User: The target is a glycosyltransferase 2-like domain-containing protein from unclassified Kyanoviridae.

Target sequence: MEIKVSVVIPCYEYGGKGVRYLSDMFRTISQQTLKEVEVIVTDQSVDTEIEDFCNDNIFDLNIIYFRDEEHRGDVATNMNIGMDLAKGEVVKMMFMDDYFYTKDALEKTYNALMNSDKMWLVCGTNHTRDDGRTFDTFLMPRWNDNMLRARGNNTMSGVAVISYKNKDMDVRWDPKTCMLLDIDFYYSLRTKYGDCYYLNDCLMTQRVNKDALSSTISDEVVQKEFEYCRKKHGITL

Starting minibinder: SYQKILERYDRVVRELSRKKRSLSDGEDADLKERIFQHLIRLYGLVGYSQITGNAEPLIEALEESEKFLKEN

A model of the two together, with the target as the first chain:
């Protein structure tokens, strides 16, 4: 069967919340109008809880599970493994704590991107602060040349908004980044392929989570990432 | 609070999953199936509580699963 969309999900224990987060996302995938979908789980967990959940496959999804024991803590490499496993015409990137907001999210994404001359697409997103009980703040990604400047506001939003054409996709996530992972990827995509397609629909929900990786990274590490990314992308202050 | 219900959910699901993995497919097949049914119910009811705002069925199911774990 032809796969139209590969949903790529880098995973880890997430403090014991990983199975619940994935079950929310898998439920919203199972409800999608687009059915030609594969779900790629690249798991850096030490324990087996995510593996067991995937094997139980209670939502009857086309799951491809891969355990990465060699690169624990390296989110970029975890994502790159998933990109390399993907067989769909379109790849949809997801963090494990995000999920789809509408039932036609994948269908709209696939159709918009495949009917365009763009290599990559971003969609609108909302947010939840109470585990999906309420939703607030719709954001539509927009490009801002200042994202890698001193303060560097991310106007494109996080990973949950991005999709791309799989054929000839040569850009990869940079393992030398962690805090700036998404910004670096957007700059690399734009440099290589030009602007993305802007799909002005709220298709994704992002959790606002106090336990996110960003809350554990020192200011010194973040500053070094900015310096690295500016040099990489030719940006002078 | 709903946050505390979700923390309880995470613990119960983890305990059920670990117990299921520790059991043999042959001699423990009935118990493994019973655990699986508890997990399916909990996965569905957490989604229900999020969509409807009504966590009472989830709380009831958590109590049943906790009793099941204590007895088995």
């Amino acid at each position: 069967m032809e796969i139209k969309v590969s949903v790529v999900i880098p995973c880890y224990e997430y403090g014991g919340k990983g199975v619940r987060y994935l079950s929310d996302m898998f439920r919203t995938i199972s409800q999608q109008t687009l059915k030609e979908v594969e779900v790629i789980v690249t798991d850096q967990s030490v324990d087996t809880e995510i593996e067991d959940f995937c094997n139980d496959n209670i939502f009857d999804l086309n799951i491809i599970y891969f355990r990465d024991e060699e690169h624990r803590g390296d989110v970029a490499t975890n994502m790159n493994i998933g990109m390399d496993l993907a067989k769909g015409e379109v790849v949809k990137m997801m963090f494990m704590d995000d999920y789809f907001y509408t039932k036609d999210a994948l269908e709209k994404t696939y159709n918009a991107l495949m009917n365009s001359d763009k290599m990559w697409l971003v969609c609108g997103t909302n947010h939840t602060r109470d585990d999906g009980r309420t939703f607030d703040t719709f954001l539509m990604p927009r490009w801002n040349d200042n994202m890698l400047r001193a303060r560097g506001n991310n106007t494109m939003s996080g990973v949950a908004v991005i999709s791309y054409k799989n054929k000839d996709m040569d850009v990869r996530w940079d393992p030398k980044t962690c805090m700036l992972l998404d910004i670096d990827f957007y700059y690399s995509l734009r440099t290589k392929y030009g602007d993305c397609y802007y799909l002005n629909d709220c298709l994704m929900t992002q959790r606002v989570n106090k336990d996110a990786l960003s809350s554990t990274i020192s200011d010194e590490v973040v500053q070094k990432e900015f310096e690295y990314c500016r040099k990489k992308h030719g940006i002078t202050l | 609070s709903y946050q505390k219900i979700l923390e309880r959910y995470d613990r119960v699901v983890r305990e059920l999953s670990r117990k299921k993995r520790s059991l043999s497919d042959g001699e423990d097949a009935d118990l493994k199936e019973r655990i699986f049914q508890h997990l399916i119910r909990l996965y569905g009811l957490v989604g229900y509580s999020q969509i409807t705002g009504n966590a009472e069925p989830l709380i009831e199911a958590l109590e049943e699963s906790e009793k099941f774990l204590k007895e088995n």

Expert: All structures and outcomes here are computed predictions, not measurements.

User: How does changing binder Gln50 to Met affect complex formation?

Expert: Gln50, on helix 2, hydrogen bonds to target Asp24 and Arg27. Complex formation is predicted to be disfavoured. The mutant has no reliable placement, possibly because methionine cannot replace those bonds. The starting design remains the baseline.

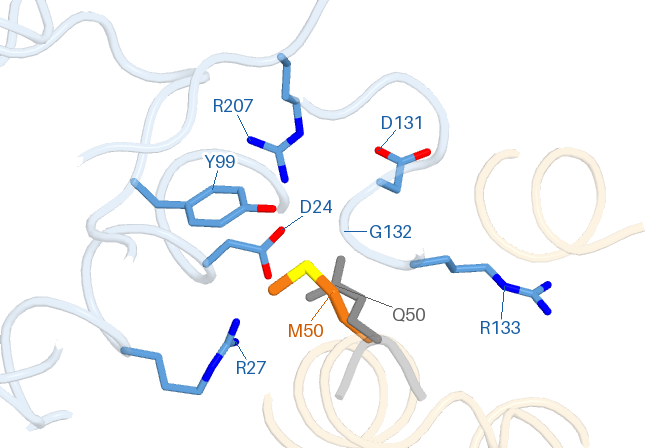
Gln50 to Met near target Asp24 and Arg27, with the old side chain gray, the new one orange and target residues blue. In every panel, a dashed line is a polar contact in that particular model; the description keeps to bonds found in a majority of the models.

User: Is Arg21 to Ile with Tyr43 to Glu neutral for binding?

Expert: Arg21, on helix 1, hydrogen bonds to target Thr48 and pairs with Asp52; Tyr43, on helix 2, rests against target Val19, Phe53 and Ile58. The pair is predicted to be detrimental, and the binding mode becomes uncertain. Losing a salt bridge or putting charge on a hydrophobic patch could each be responsible.

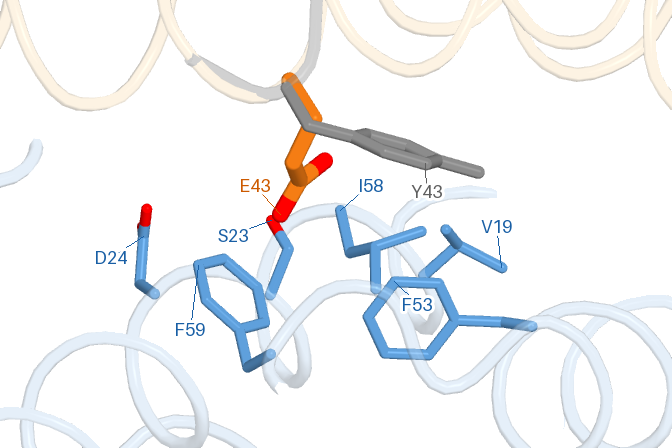
Tyr43 to Glu, overlaid on the earlier pose, near target Val19, Phe53 and Ile58.

User: Give me a call on Asp10 to Phe: keep, cut, or indifferent?

Expert: Asp10, on helix 1, forms a salt bridge with target Arg20. Cut; predicted binding worsens. No convincing complex emerges, plausibly because phenylalanine offers the arginine no opposite charge.

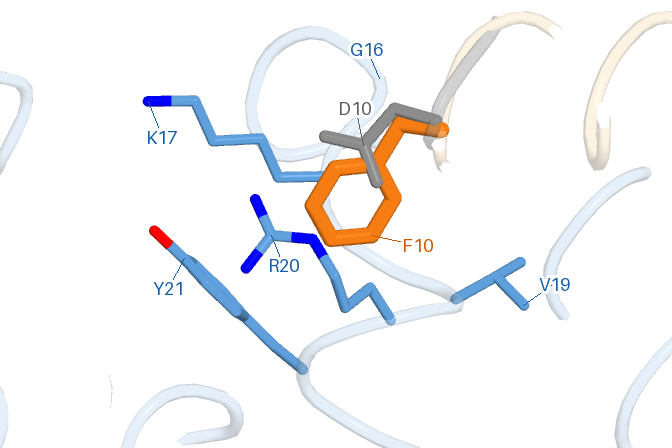
Asp10 to Phe, overlaid on the earlier pose, near target Lys17 and Arg20.

User: Does Tyr43 to Gln compromise binding relative to the baseline?

Expert: Tyr43 covers target Val19, Phe53 and Ile58. Yes, modelled binding is compromised. The docking is uncertain even with an uncharged replacement, suggesting that this patch needs a broad nonpolar face.

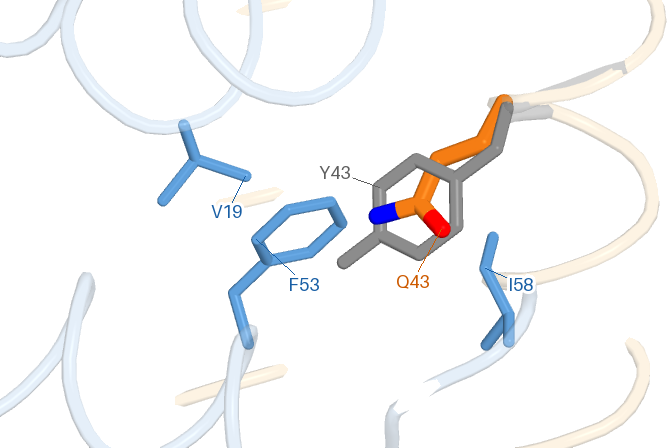
Tyr43 to Gln, overlaid on the earlier pose, beside target Val19, Phe53 and Ile58.

User: Is binding lost with Tyr2 to Gly?

Expert: Tyr2, early in helix 1, leans on target Arg133. Predicted binding is roughly preserved, and the baseline stays. Glycine makes no lasting contact, and binder Gln50 loses its bond to target Arg27, so both interactions appear dispensable.

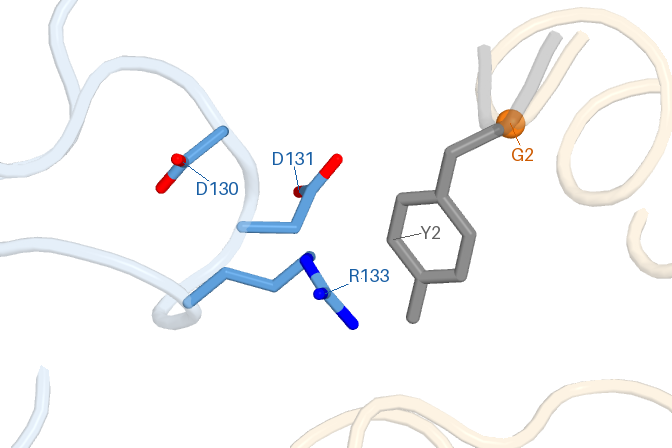
Tyr2 to Gly near target Asp131 and Arg133.

User: Would ordering Tyr2 to Phe with Phe36 to Tyr give me a better binder?

Expert: Tyr2 touches target Arg133, while Phe36, on helix 2, meets target Asp56 and Ile58. No, expect a worse binder, with no dependable pose. Since position 2 tolerates glycine, the added hydroxyl at 36 is the likelier cause, though neither edit is isolated.

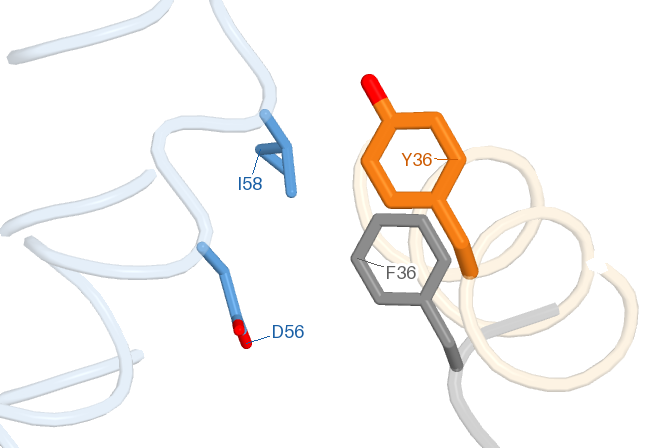
Phe36 to Tyr beside target Asp56 and Ile58.

User: Predict the effect of Tyr43 to Val on complex formation.

Expert: The tyrosine ring spans target Val19, Phe53 and Ile58. Complex formation is predicted to be disfavoured. The new contacts are unresolved, but valine, although hydrophobic, is probably too short to cover the patch.

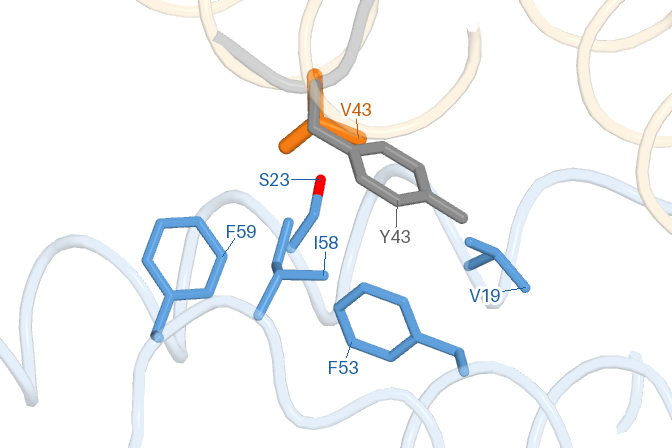
Tyr43 to Val, overlaid on the earlier pose, near target Val19, Phe53 and Ile58.

User: Is Leu39 to Phe with Gln50 to Met a neutral change?

Expert: Leu39, on helix 2, grazes target Asp56; Gln50 bonds to target Asp24 and Arg27. No, it is computed to be detrimental, with no trustworthy placement. Met50 alone is already unfavourable on this baseline, so the effect of Phe39 is unclear.

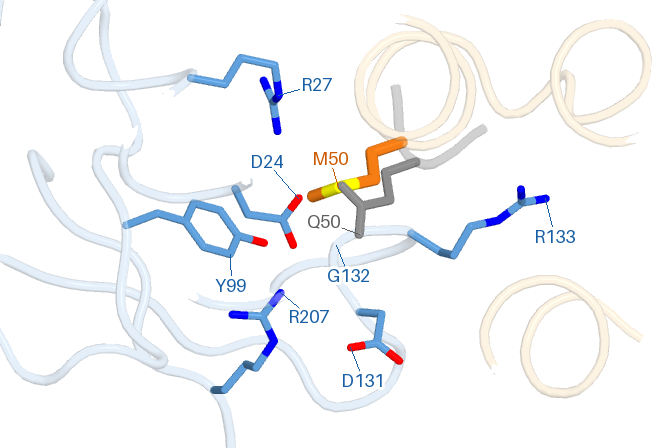
Gln50 to Met near target Asp24, Arg27 and Asp131.

User: Tyr43 to Leu: keep, cut, or indifferent?

Expert: Tyr43 again starts against target Val19, Phe53 and Ile58. Cut; modelled binding worsens, and the binder's position is doubtful. Taken with the other replacements, this suggests that the ring's reach and flat shape matter beyond hydrophobicity.

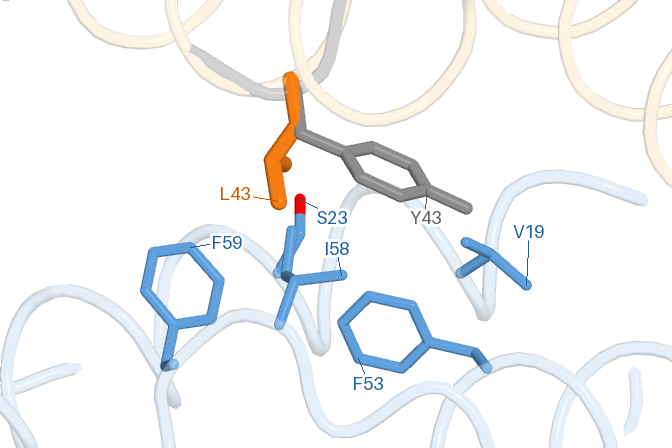
Tyr43 to Leu, overlaid on the earlier pose, near target Val19, Phe53 and Ile58.

User: Does Val13 to Ile with Phe36 to Arg compromise binding?

Expert: Val13, on helix 1, brushes target Val19; Phe36 lies against target Asp56 and Ile58. No, it is a predicted improvement, and both edits enter the baseline. Ile13 and Arg36 only skim Val19 and Asp56 respectively, and binder Arg21 loses its packing against target Asp52, so the contacts explain little. Positive charge may suit this acidic area, but neither edit earns sole credit.

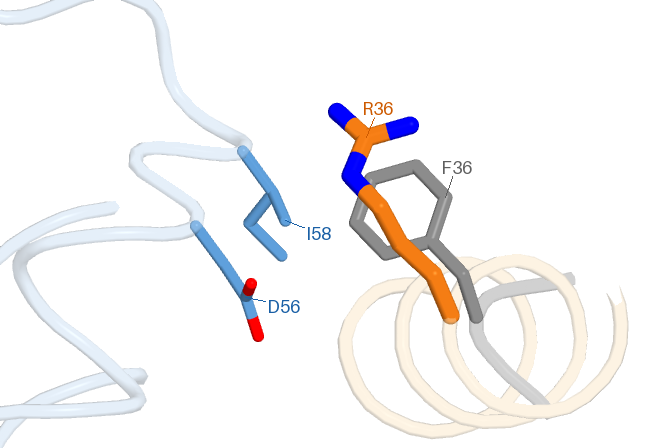
Phe36 to Arg beside target Asp56 and Ile58.

User: Is binding lost with Gln50 to Met on this baseline?

Expert: Gln50 now hydrogen bonds only to target Asp24. No, a large gain is predicted, and Met50 joins the baseline. It nestles against target Asp24 and Asp131, while binder Ser17 gains hydrogen bonds to target Thr48, Asp52 and the Glu49 backbone. The edits at 13 and 36 may seat the binder differently, letting a previously unfavourable edit help.

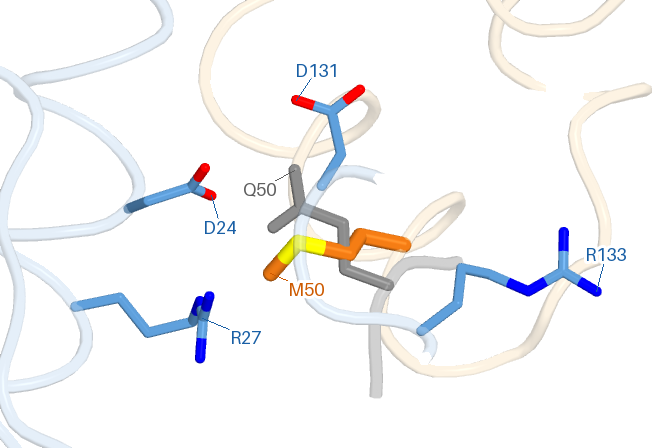
Gln50 to Met near target Asp24 and Asp131.

User: Would Val46 to Tyr give me a better binder than I have now?

Expert: Val46, on helix 2, contacts target Arg20. Yes, a better binder is predicted, making this the baseline. Tyr46 lies along target Arg20, Ser23 and Asp24 and hydrogen bonds to Asp24. Its reach and hydroxyl probably outweigh the losses: Ser17's bonds to target Thr48 and Glu49, and Met50's packing against Asp24.

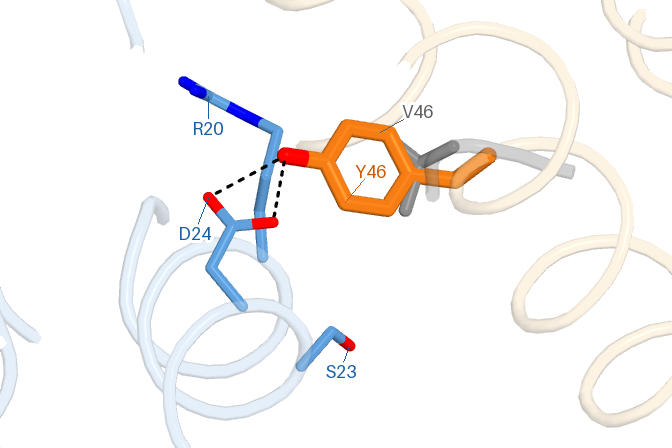
Val46 to Tyr beside target Arg20, Ser23 and Asp24.

User: What does Ser17 to Tyr do to complex formation?

Expert: Ser17, on helix 1, touches target Glu49 and hydrogen bonds to Asp52. Complex formation is predicted to be strongly disfavoured, so serine stays. Tyrosine contacts target Glu49, Asp52 and Phe53 and bonds to Asp56. However, binder Arg14 loses its salt bridge to Glu49, and binder Lys20 switches from Asp52 to Asp56. The bulky ring likely disrupts the surrounding polar network.

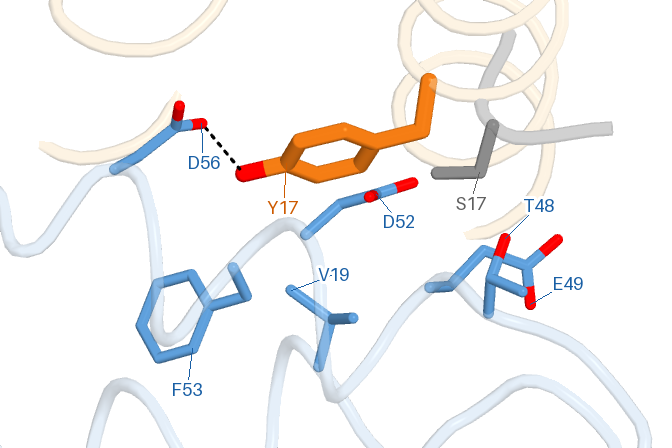
Ser17 to Tyr among target Glu49, Asp52, Phe53 and Asp56.

User: Is Arg36 to Phe with Met50 to Gln neutral?

Expert: Arg36 now forms a salt bridge with target Asp56; Met50 lightly touches target Asp24 and Asp131. No, it is predicted to be highly detrimental, and the baseline stands. Phe36 touches Asp56 without pairing charges, and Gln50 bonds to the Asp131 backbone. Binder Ile13 and Ser17 lose contacts, though others on helix 1 gain some. The cost may come from both edits.

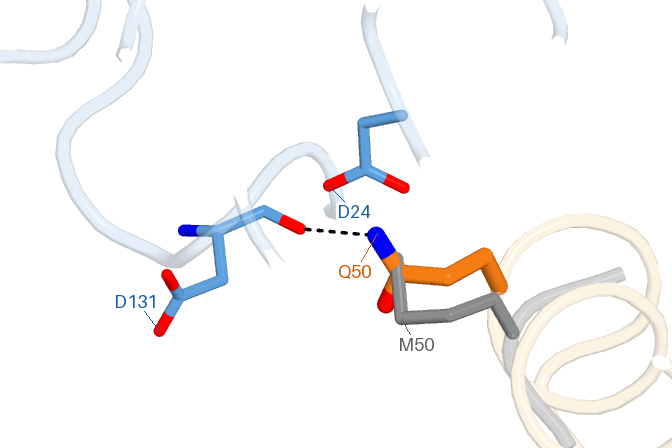
Met50 to Gln near target Asp24 and Asp131.

User: And Arg36 to Leu: keep, cut, or indifferent?

Expert: Arg36 sits against target Asp56 and pairs with its charge. Cut; predicted binding worsens. Leucine keeps the contact without the salt bridge, and binder Ile13 and Ser17 again lose contacts despite new salt bridges nearby. This single edit suggests that the charge at 36 matters.

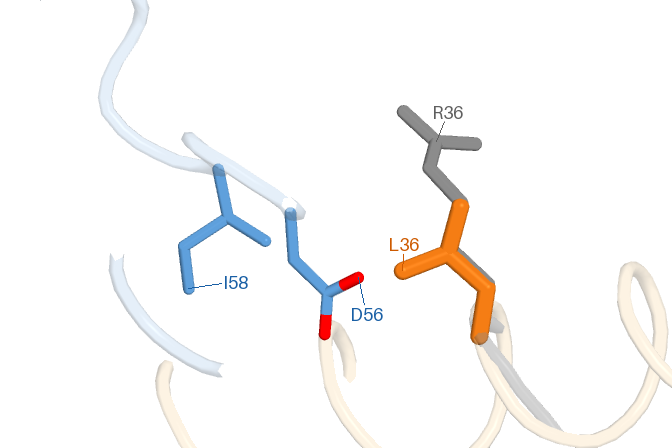
Arg36 to Leu near target Asp56 and Ile58, with the old binder overlaid on the new pose.

User: Which design comes out best?

Expert: The one combining Val13 to Ile, Phe36 to Arg, Val46 to Tyr and Gln50 to Met. It is predicted to bind far better than the start, with a confidently modelled interface.

Its sequence: SYQKILERYDRVIRELSRKKRSLSDGEDADLKERIRQHLIRLYGLYGYSMITGNAEPLIEALEESEKFLKEN

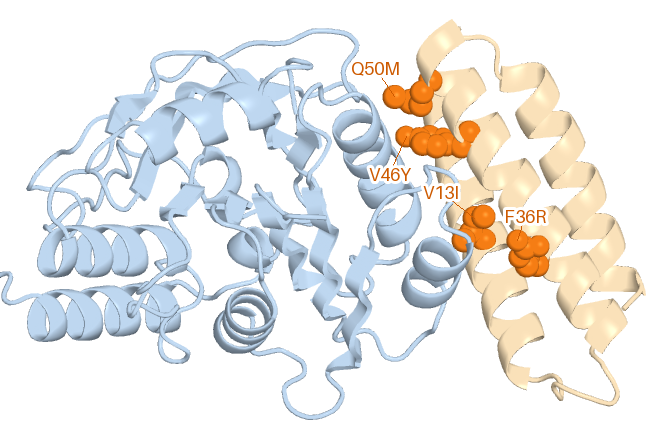
The final complex, with the target pale blue, the binder pale orange and changed side chains as orange spheres.

User: What does this target want from a binder?

Expert: On binder helix 2, the predictions favour Tyr43 over the target's hydrophobic Val19, Phe53 and Ile58, a positive Arg36 beside target Asp56, and Tyr46 reaching target Asp24. Met50 is favoured only once Ile13 and Arg36 are present.

On helix 1, they favour complementary charges: Asp10 against target Arg20, and Arg14, Arg18 and Lys20 against target Glu49, Asp47 and Asp52. Nonpolar Ile13 meets target Val19, small polar Ser17 fits among the acids, and position 2 can do without its ring.

They argue against smaller, nonaromatic residues at 43, a bulky ring at 17, and hydrophobic replacements for the charges at 10 and 36.